# Designing a minibinder for a heavy-metal-associated domain

The target is a heavy-metal-associated domain-containing protein from an Acidobacteriota bacterium.

Target sequence: MSEQIHLTVTGMTCGGCERAVARALQRLDGVTAVQASHEAERVDVTREGDVPDRATIVAAIETLGYVVPAHTDAG

Starting binder: SLRRRRRFFARAAAGEGLARLSDEELNDLQDDFVDFAMDYVRRNPSARARREIARMHQALLRRIDRTKRRRRNA

Modelled complex:
Amino acid sequence: MSEQIHLTVTGMTCGGCERAVARALQRLDGVTAVQASHEAERVDVTREGDVPDRATIVAAIETLGYVVPAHTDAG
Amino acid sequence: SLRRRRRFFARAAAGEGLARLSDEELNDLQDDFVDFAMDYVRRNPSARARREIARMHQALLRRIDRTKRRRRNA
Repeated sequence: MSEQIHLTVTGMTCGGCERAVARALQRLDGVTAVQASHEAERVDVTREGDVPDRATIVAAIETLGYVVPAHTDAG
Repeated sequence: SLRRRRRFFARAAAGEGLARLSDEELNDLQDDFVDFAMDYVRRNPSARARREIARMHQALLRRIDRTKRRRRNA
């Protein structure tokens, strides 16, 4: 089952940042597509099934030095 | 080894050798850094390691972007 996860991501300042996030997330098992926009401060991840979870995605983004604000429920 | 790769990327983040790389090669370098960064943090799961990687990544991206901008303006 294919599912999209939407994240607000701040700290991305250029197209290179988008490339880095996409690369990091596409390495995760279960991820089939990634769209990152520094101008929109958004990352959309398409996954097959329930893996990776949101926390795993957030950890990868934070490893690169970007910030994923809690969007409502901190998880 | 991770030590050798870290040293290599630290030098690149300081700007060494970037001017000779094409835009495509700069993109490849960044991709290689991301792969390294994920391996490094996985093997060194500490807040210090994550901060080190984040700082190195931002420095490298600033250098890559500067190199591409100078190429456009030259």

Every structure and binding effect here is a computer prediction, not a measurement.

## Round 1: V34A+R50L+H57R

Q: What do these mutations in binder helices 2 and 3 do?

A: Predicted affinity decreases sharply, and no reliable binding pose emerges. Binder V34 originally rests against target A20, R23 and A24, while H57 hydrogen-bonds to target L64's backbone and R50 grazes target T63. Shrinking the valine or replacing the histidine may undo that fit. The starting design remains the reference, the best so far.

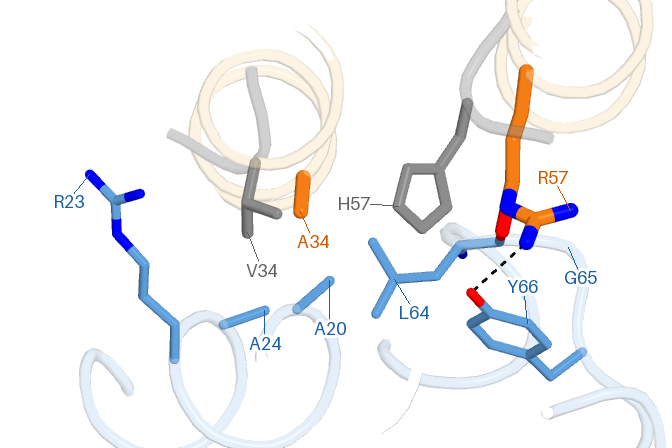
H57R and V34A near target A20, R23, A24 and L64, with old side chains gray, new ones orange and target residues blue. Only one of the repeated predictions is pictured each time, with dashes for its possible hydrogen bonds; the description keeps to bonds found in a majority of the models.

## Round 2: Q58L

Q: Does leucine suit this helix 3 position?

A: Predicted affinity is essentially unchanged, so the reference stays. The glutamine only brushes target Y66 and leucine finds no lasting partner, so little seems to be at stake.

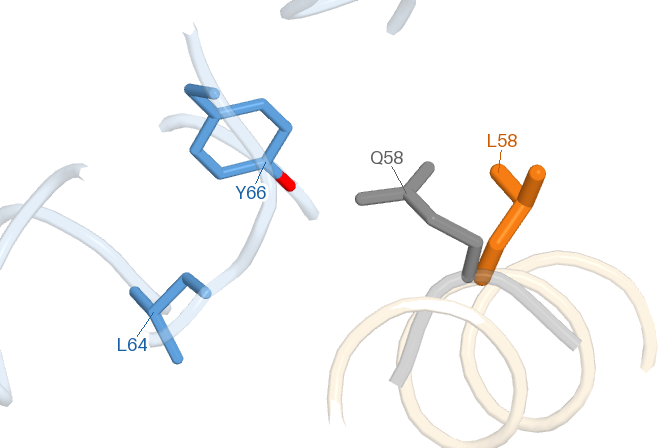
Q58L near target L64 and Y66.

## Round 3: A37N+A54Y

Q: What if an alanine grows in each of helices 2 and 3?

A: The pair is expected to make little difference and is dropped. Binder N37 only skims target T63 and L64. Y54 settles against target G65, but binder M38 and H57 lose packing with target L64, perhaps cancelling the gain.

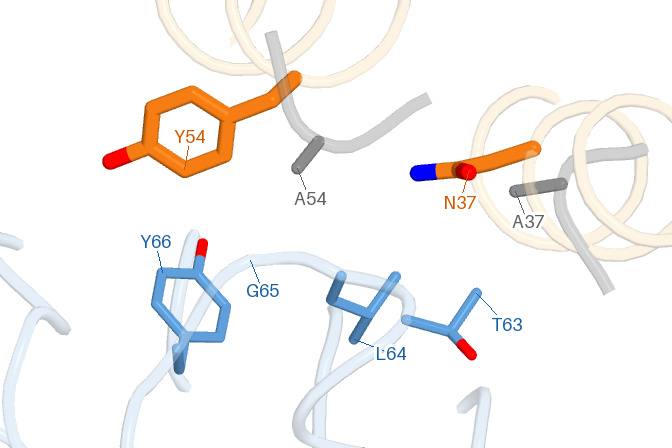
A54Y and A37N near target T63, L64 and G65.

## Round 4: Q58W

Q: How does tryptophan fare at binder position 58?

A: Predicted affinity increases, making this the reference. The ring trades glutamine's faint contact with target Y66 for an equally faint one with target T13. Binder I53 newly meets target T63, so the benefit may be indirect.

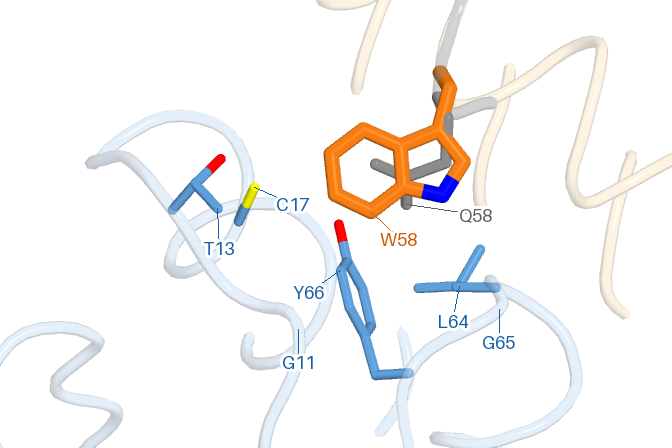
Q58W near target T13 and Y66.

## Round 5: M38F+L61Y

Q: What happens with aromatic rings in helices 2 and 3?

A: They are expected to hurt and are dropped. Binder F38 keeps methionine's partners, while Y61 exchanges target C17 for A20. Binder Q30 loses its hydrogen bond to target G16's backbone and I53 leaves target T63, suggesting that the rigid rings shift the fit.

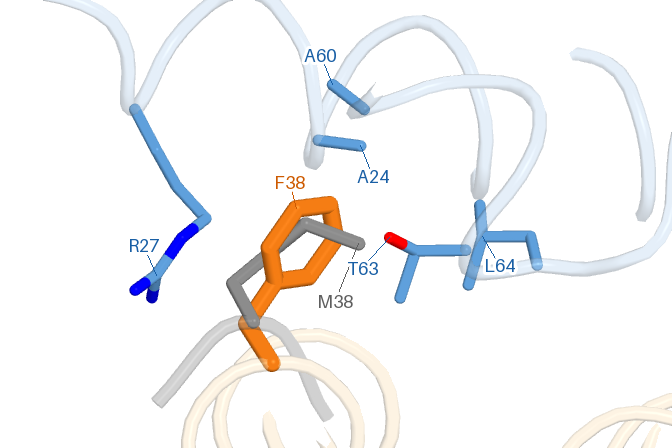
M38F near target A24, R27, A60, T63 and L64.

## Round 6: N27R+Q30H+L61V

Q: What follows from changing the binder residues facing target G16, C17 and R19?

A: Predicted affinity increases, and all three mutations enter the reference. Binder H30 lies against target G16 and A20, replacing glutamine's backbone hydrogen bond with packing that may suit these small residues. Binder R27 and V61 touch the target less than their predecessors, but D31 gains a salt bridge to target R23. No mutation can be credited alone.

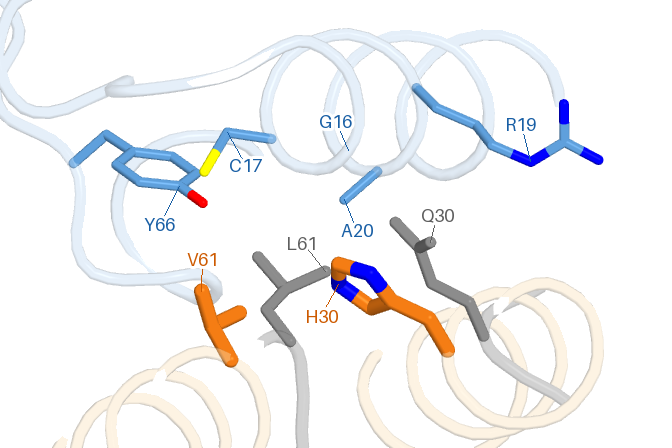
Q30H and L61V near target G16, C17, R19 and A20.

## Round 7: A37P+I53L

Q: What is the effect of changing two binder residues beside target T63?

A: A steep decrease in predicted affinity leaves no dependable pose, and the reference stands. Proline lacks the backbone NH that a helix needs and may distort helix 2. Leucine could also disturb the contact binder I53 makes with target T63.

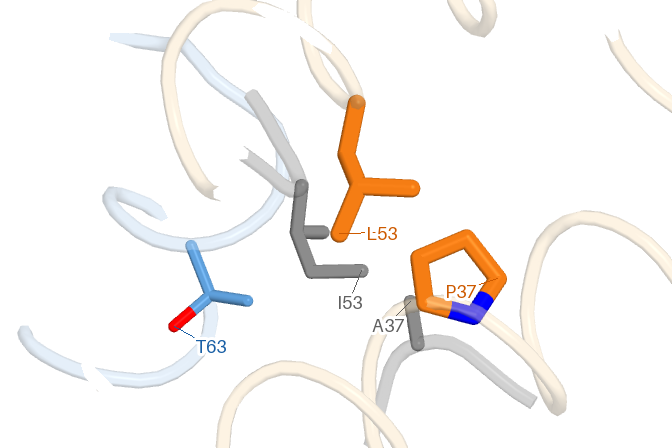
I53L and A37P near target T63.

## Round 8: H30N+M38L+W58Q

Q: How do smaller side chains perform at these binder positions?

A: Predicted affinity holds about level, so the reference is kept. Binder N30 and Q58 hydrogen-bond to the backbones of target G16 and L64, respectively. However, L38 lacks methionine's contact with target L64, and binder D39 loses its salt bridge to target R27. Gains and losses seem to balance.

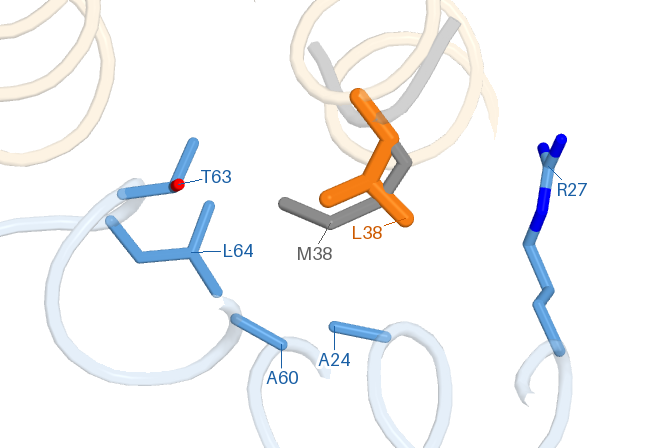
M38L near target A24, R27, T63 and L64.

## Round 9: V34T+D35A+R50D

Q: What comes of altering polarity and charge in helices 2 and 3?

A: This is expected to hurt badly, giving no trustworthy pose, and is discarded. Threonine brings a hydroxyl to valine's nonpolar seat by target A20 and A24. Alanine cannot replace binder D35's salt bridges to target R23 and R27. Either could matter, as could the charge reversal near target T63.

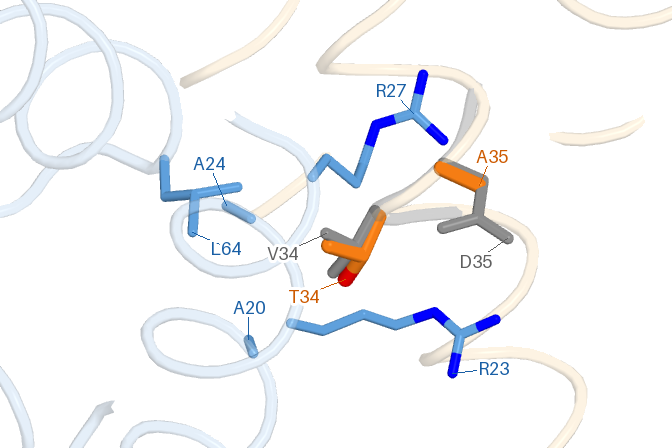
V34T and D35A, overlaid on the earlier pose, near target A20, R23, A24 and R27.

## Round 10: A37R+V41I+I53T

Q: What does reshaping the binder around target T63 do?

A: Predicted affinity decreases greatly, so nothing carries forward. Binder R37 hydrogen-bonds to target L64's backbone, but H57 loses its own bond there, possibly displaced. I41 keeps valine's contact with target T63, whereas the smaller T53 lets go. Binder D31 also loses its salt bridge to target R23.

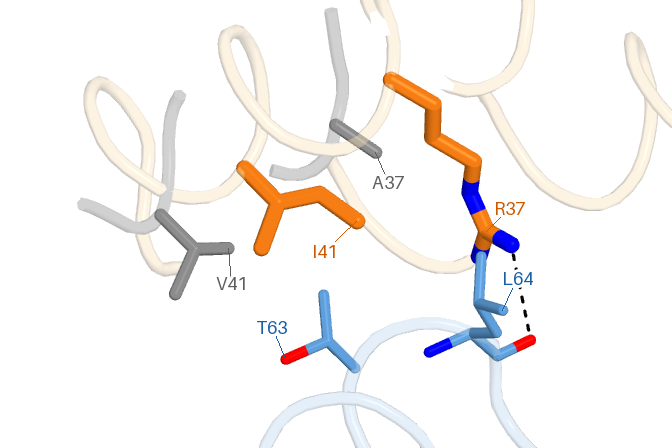
A37R and V41I near target T63 and L64.

## Round 11: R27M+D39L+R50Y

Q: What if three charged binder residues become uncharged?

A: The set is expected to hurt substantially and is dropped. Binder M27 and Y50 make firmer contact with target R19 and T63, respectively. But L39 cannot form aspartate's salt bridge to target R27, and binder M38 loses that arginine too. The added packing apparently fails to compensate.

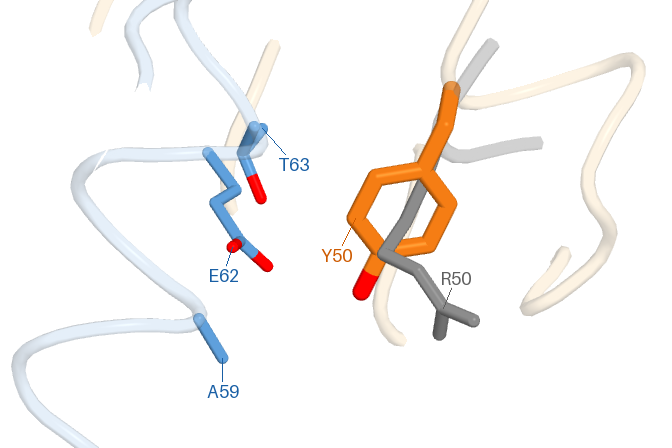
R50Y near target A59, E62 and T63.

## Round 12: R27E+V34A+D35Q

Q: How does the binder respond to these helix 2 mutations?

A: Predicted affinity decreases sharply, with no convincing pose, and the reference stays. Binder E27 could in principle pair with target R19. However, A34 offers target A20 and A24 less surface, and neutral Q35 cannot form salt bridges to target R23 and R27. As in round 9, the two positions change together, so their effects are inseparable.

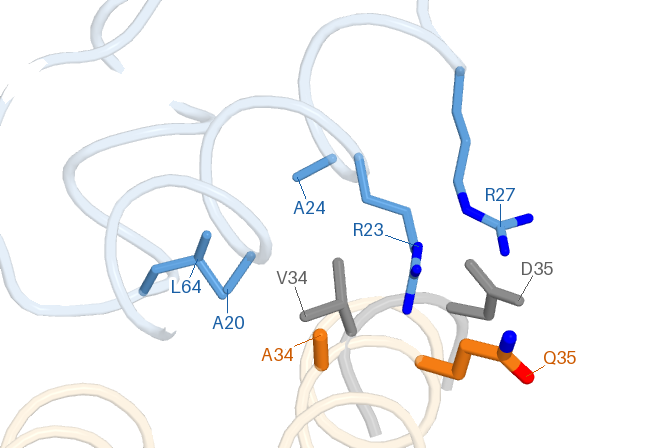
V34A and D35Q near target A20, R23, A24 and R27.

## Round 13: D39Q+V41L+R42Y

Q: What about mutations farther along helix 2?

A: They are expected to hurt considerably and are not kept. Binder L41 still meets target T63, and Y42 removes a positive charge near target R27. Q39, though, only grazes that arginine, making the lost salt bridge a plausible cause.

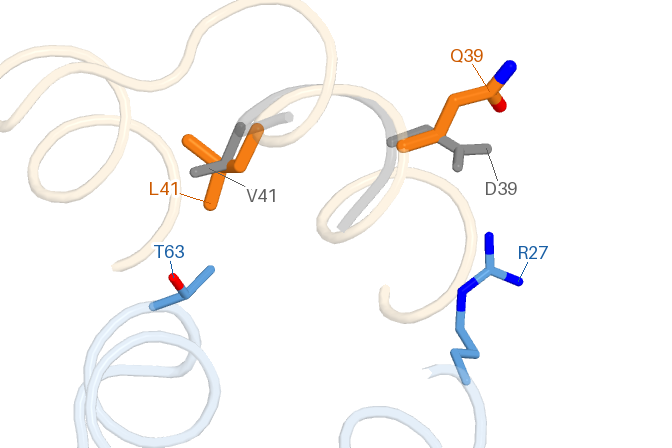
V41L and D39Q near target R27 and T63.

## Round 14: W58M+D65E

Q: What do two flexible side chains bring to helix 3?

A: The pair is expected to help and joins the reference. Neither old residue has a persistent target contact. Now binder M58 lies against target Y66, a good chemical match for methionine, and the longer E65 just reaches target C14. Either may contribute.

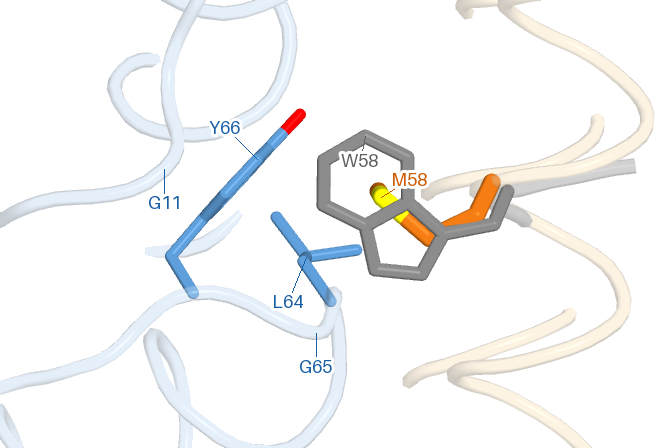
W58M near target L64, G65 and Y66.

## Round 15: M38R

Q: Can arginine stand in for methionine in helix 2?

A: Predicted affinity decreases drastically, no credible pose remains, and methionine stays. Binder M38 nestles among target A24, R27, T63 and L64. Arginine would probably bury a positive charge in this largely nonpolar patch, beside another arginine.

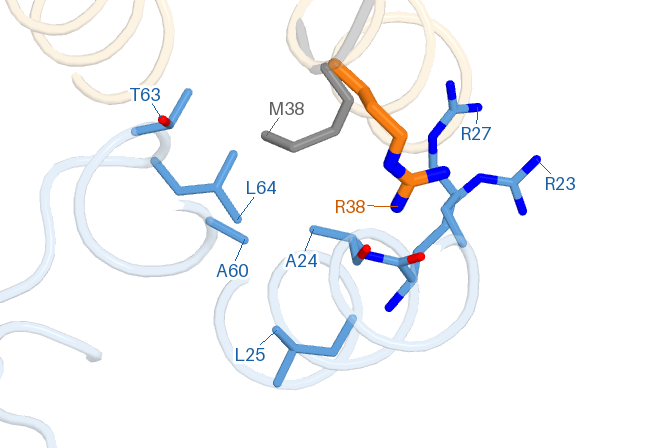
M38R, overlaid on the earlier pose, near target A24, R27, T63 and L64.

## Round 16: L2M+R42Q+R71H

Q: What does one mutation in each binder helix do?

A: Predicted affinity increases, and this becomes the reference. None of the new residues holds a target contact. Glutamine may relieve repulsion between binder R42 and target R27, although the mutation is never tested alone.

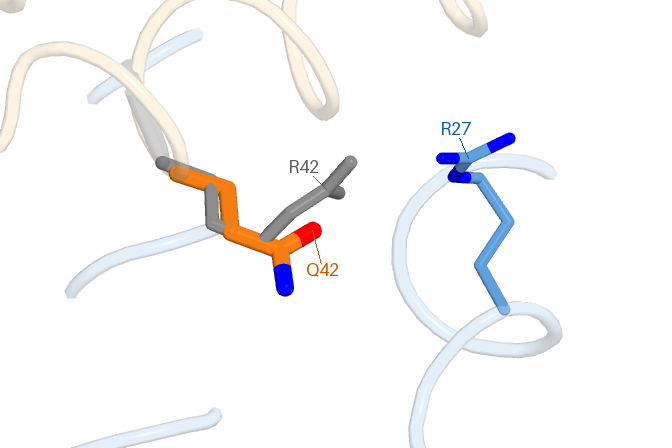
R42Q near target R27.

## Round 17: D39E+R50K+A54L

Q: How do two charge-preserving swaps fare alongside a larger side chain in helix 3?

A: Together they are expected to hurt, so the reference stands. Binder E39 loses the salt bridge to target R27 despite keeping its charge, suggesting that length matters. K50 loses a marginal touch with target T63. L54 meets target G65 but gives up alanine's backbone hydrogen bond with target T63.

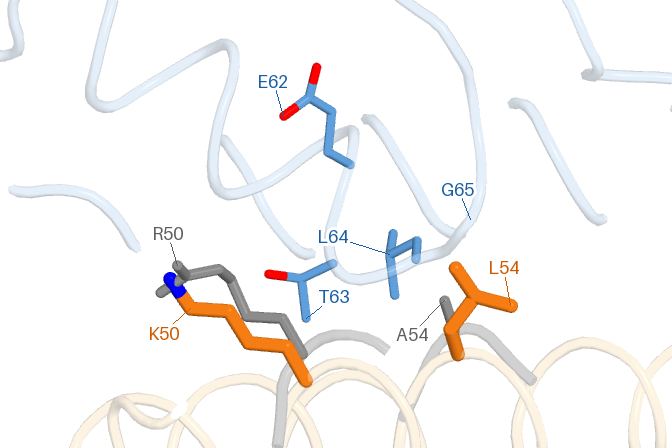
A54L and R50K near target E62, T63, L64 and G65.

## What this target wants from a binder

The best design comes from round 16 and carries L2M+N27R+Q30H+R42Q+Q58M+L61V+D65E+R71H. Its predicted affinity is far above the start's, and its interface is modelled with confidence.

Final binder: SMRRRRRFFARAAAGEGLARLSDEELRDLHDDFVDFAMDYVQRNPSARARREIARMHMALVRRIERTKRRHRNA

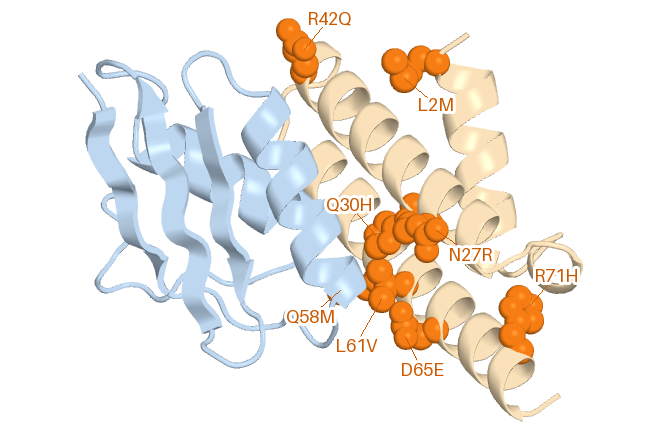
The final complex, target pale blue and binder pale orange, with side chains that differ from the start as orange spheres.

The predictions favor a helix 2 that combines acidic and nonpolar side chains. Binder D31, D35 and D39 pair with the target's arginines R19, R23 and R27. Between them, binder V34 and M38 cover the patch around target A20, A24 and L64, while H30 lies against target G16.

On the target's other flank, they favor nonpolar binder V41 and I53 against target T63, a small A54 close to its backbone, H57 hydrogen-bonding to target L64, and M58 against target Y66.

They argue against positive charge at binder position 38 and possibly 42, proline within helix 2, a smaller or polar residue at 34, and replacing D35 or D39. Apart from M38R, these warnings rest on combined mutations and are less certain.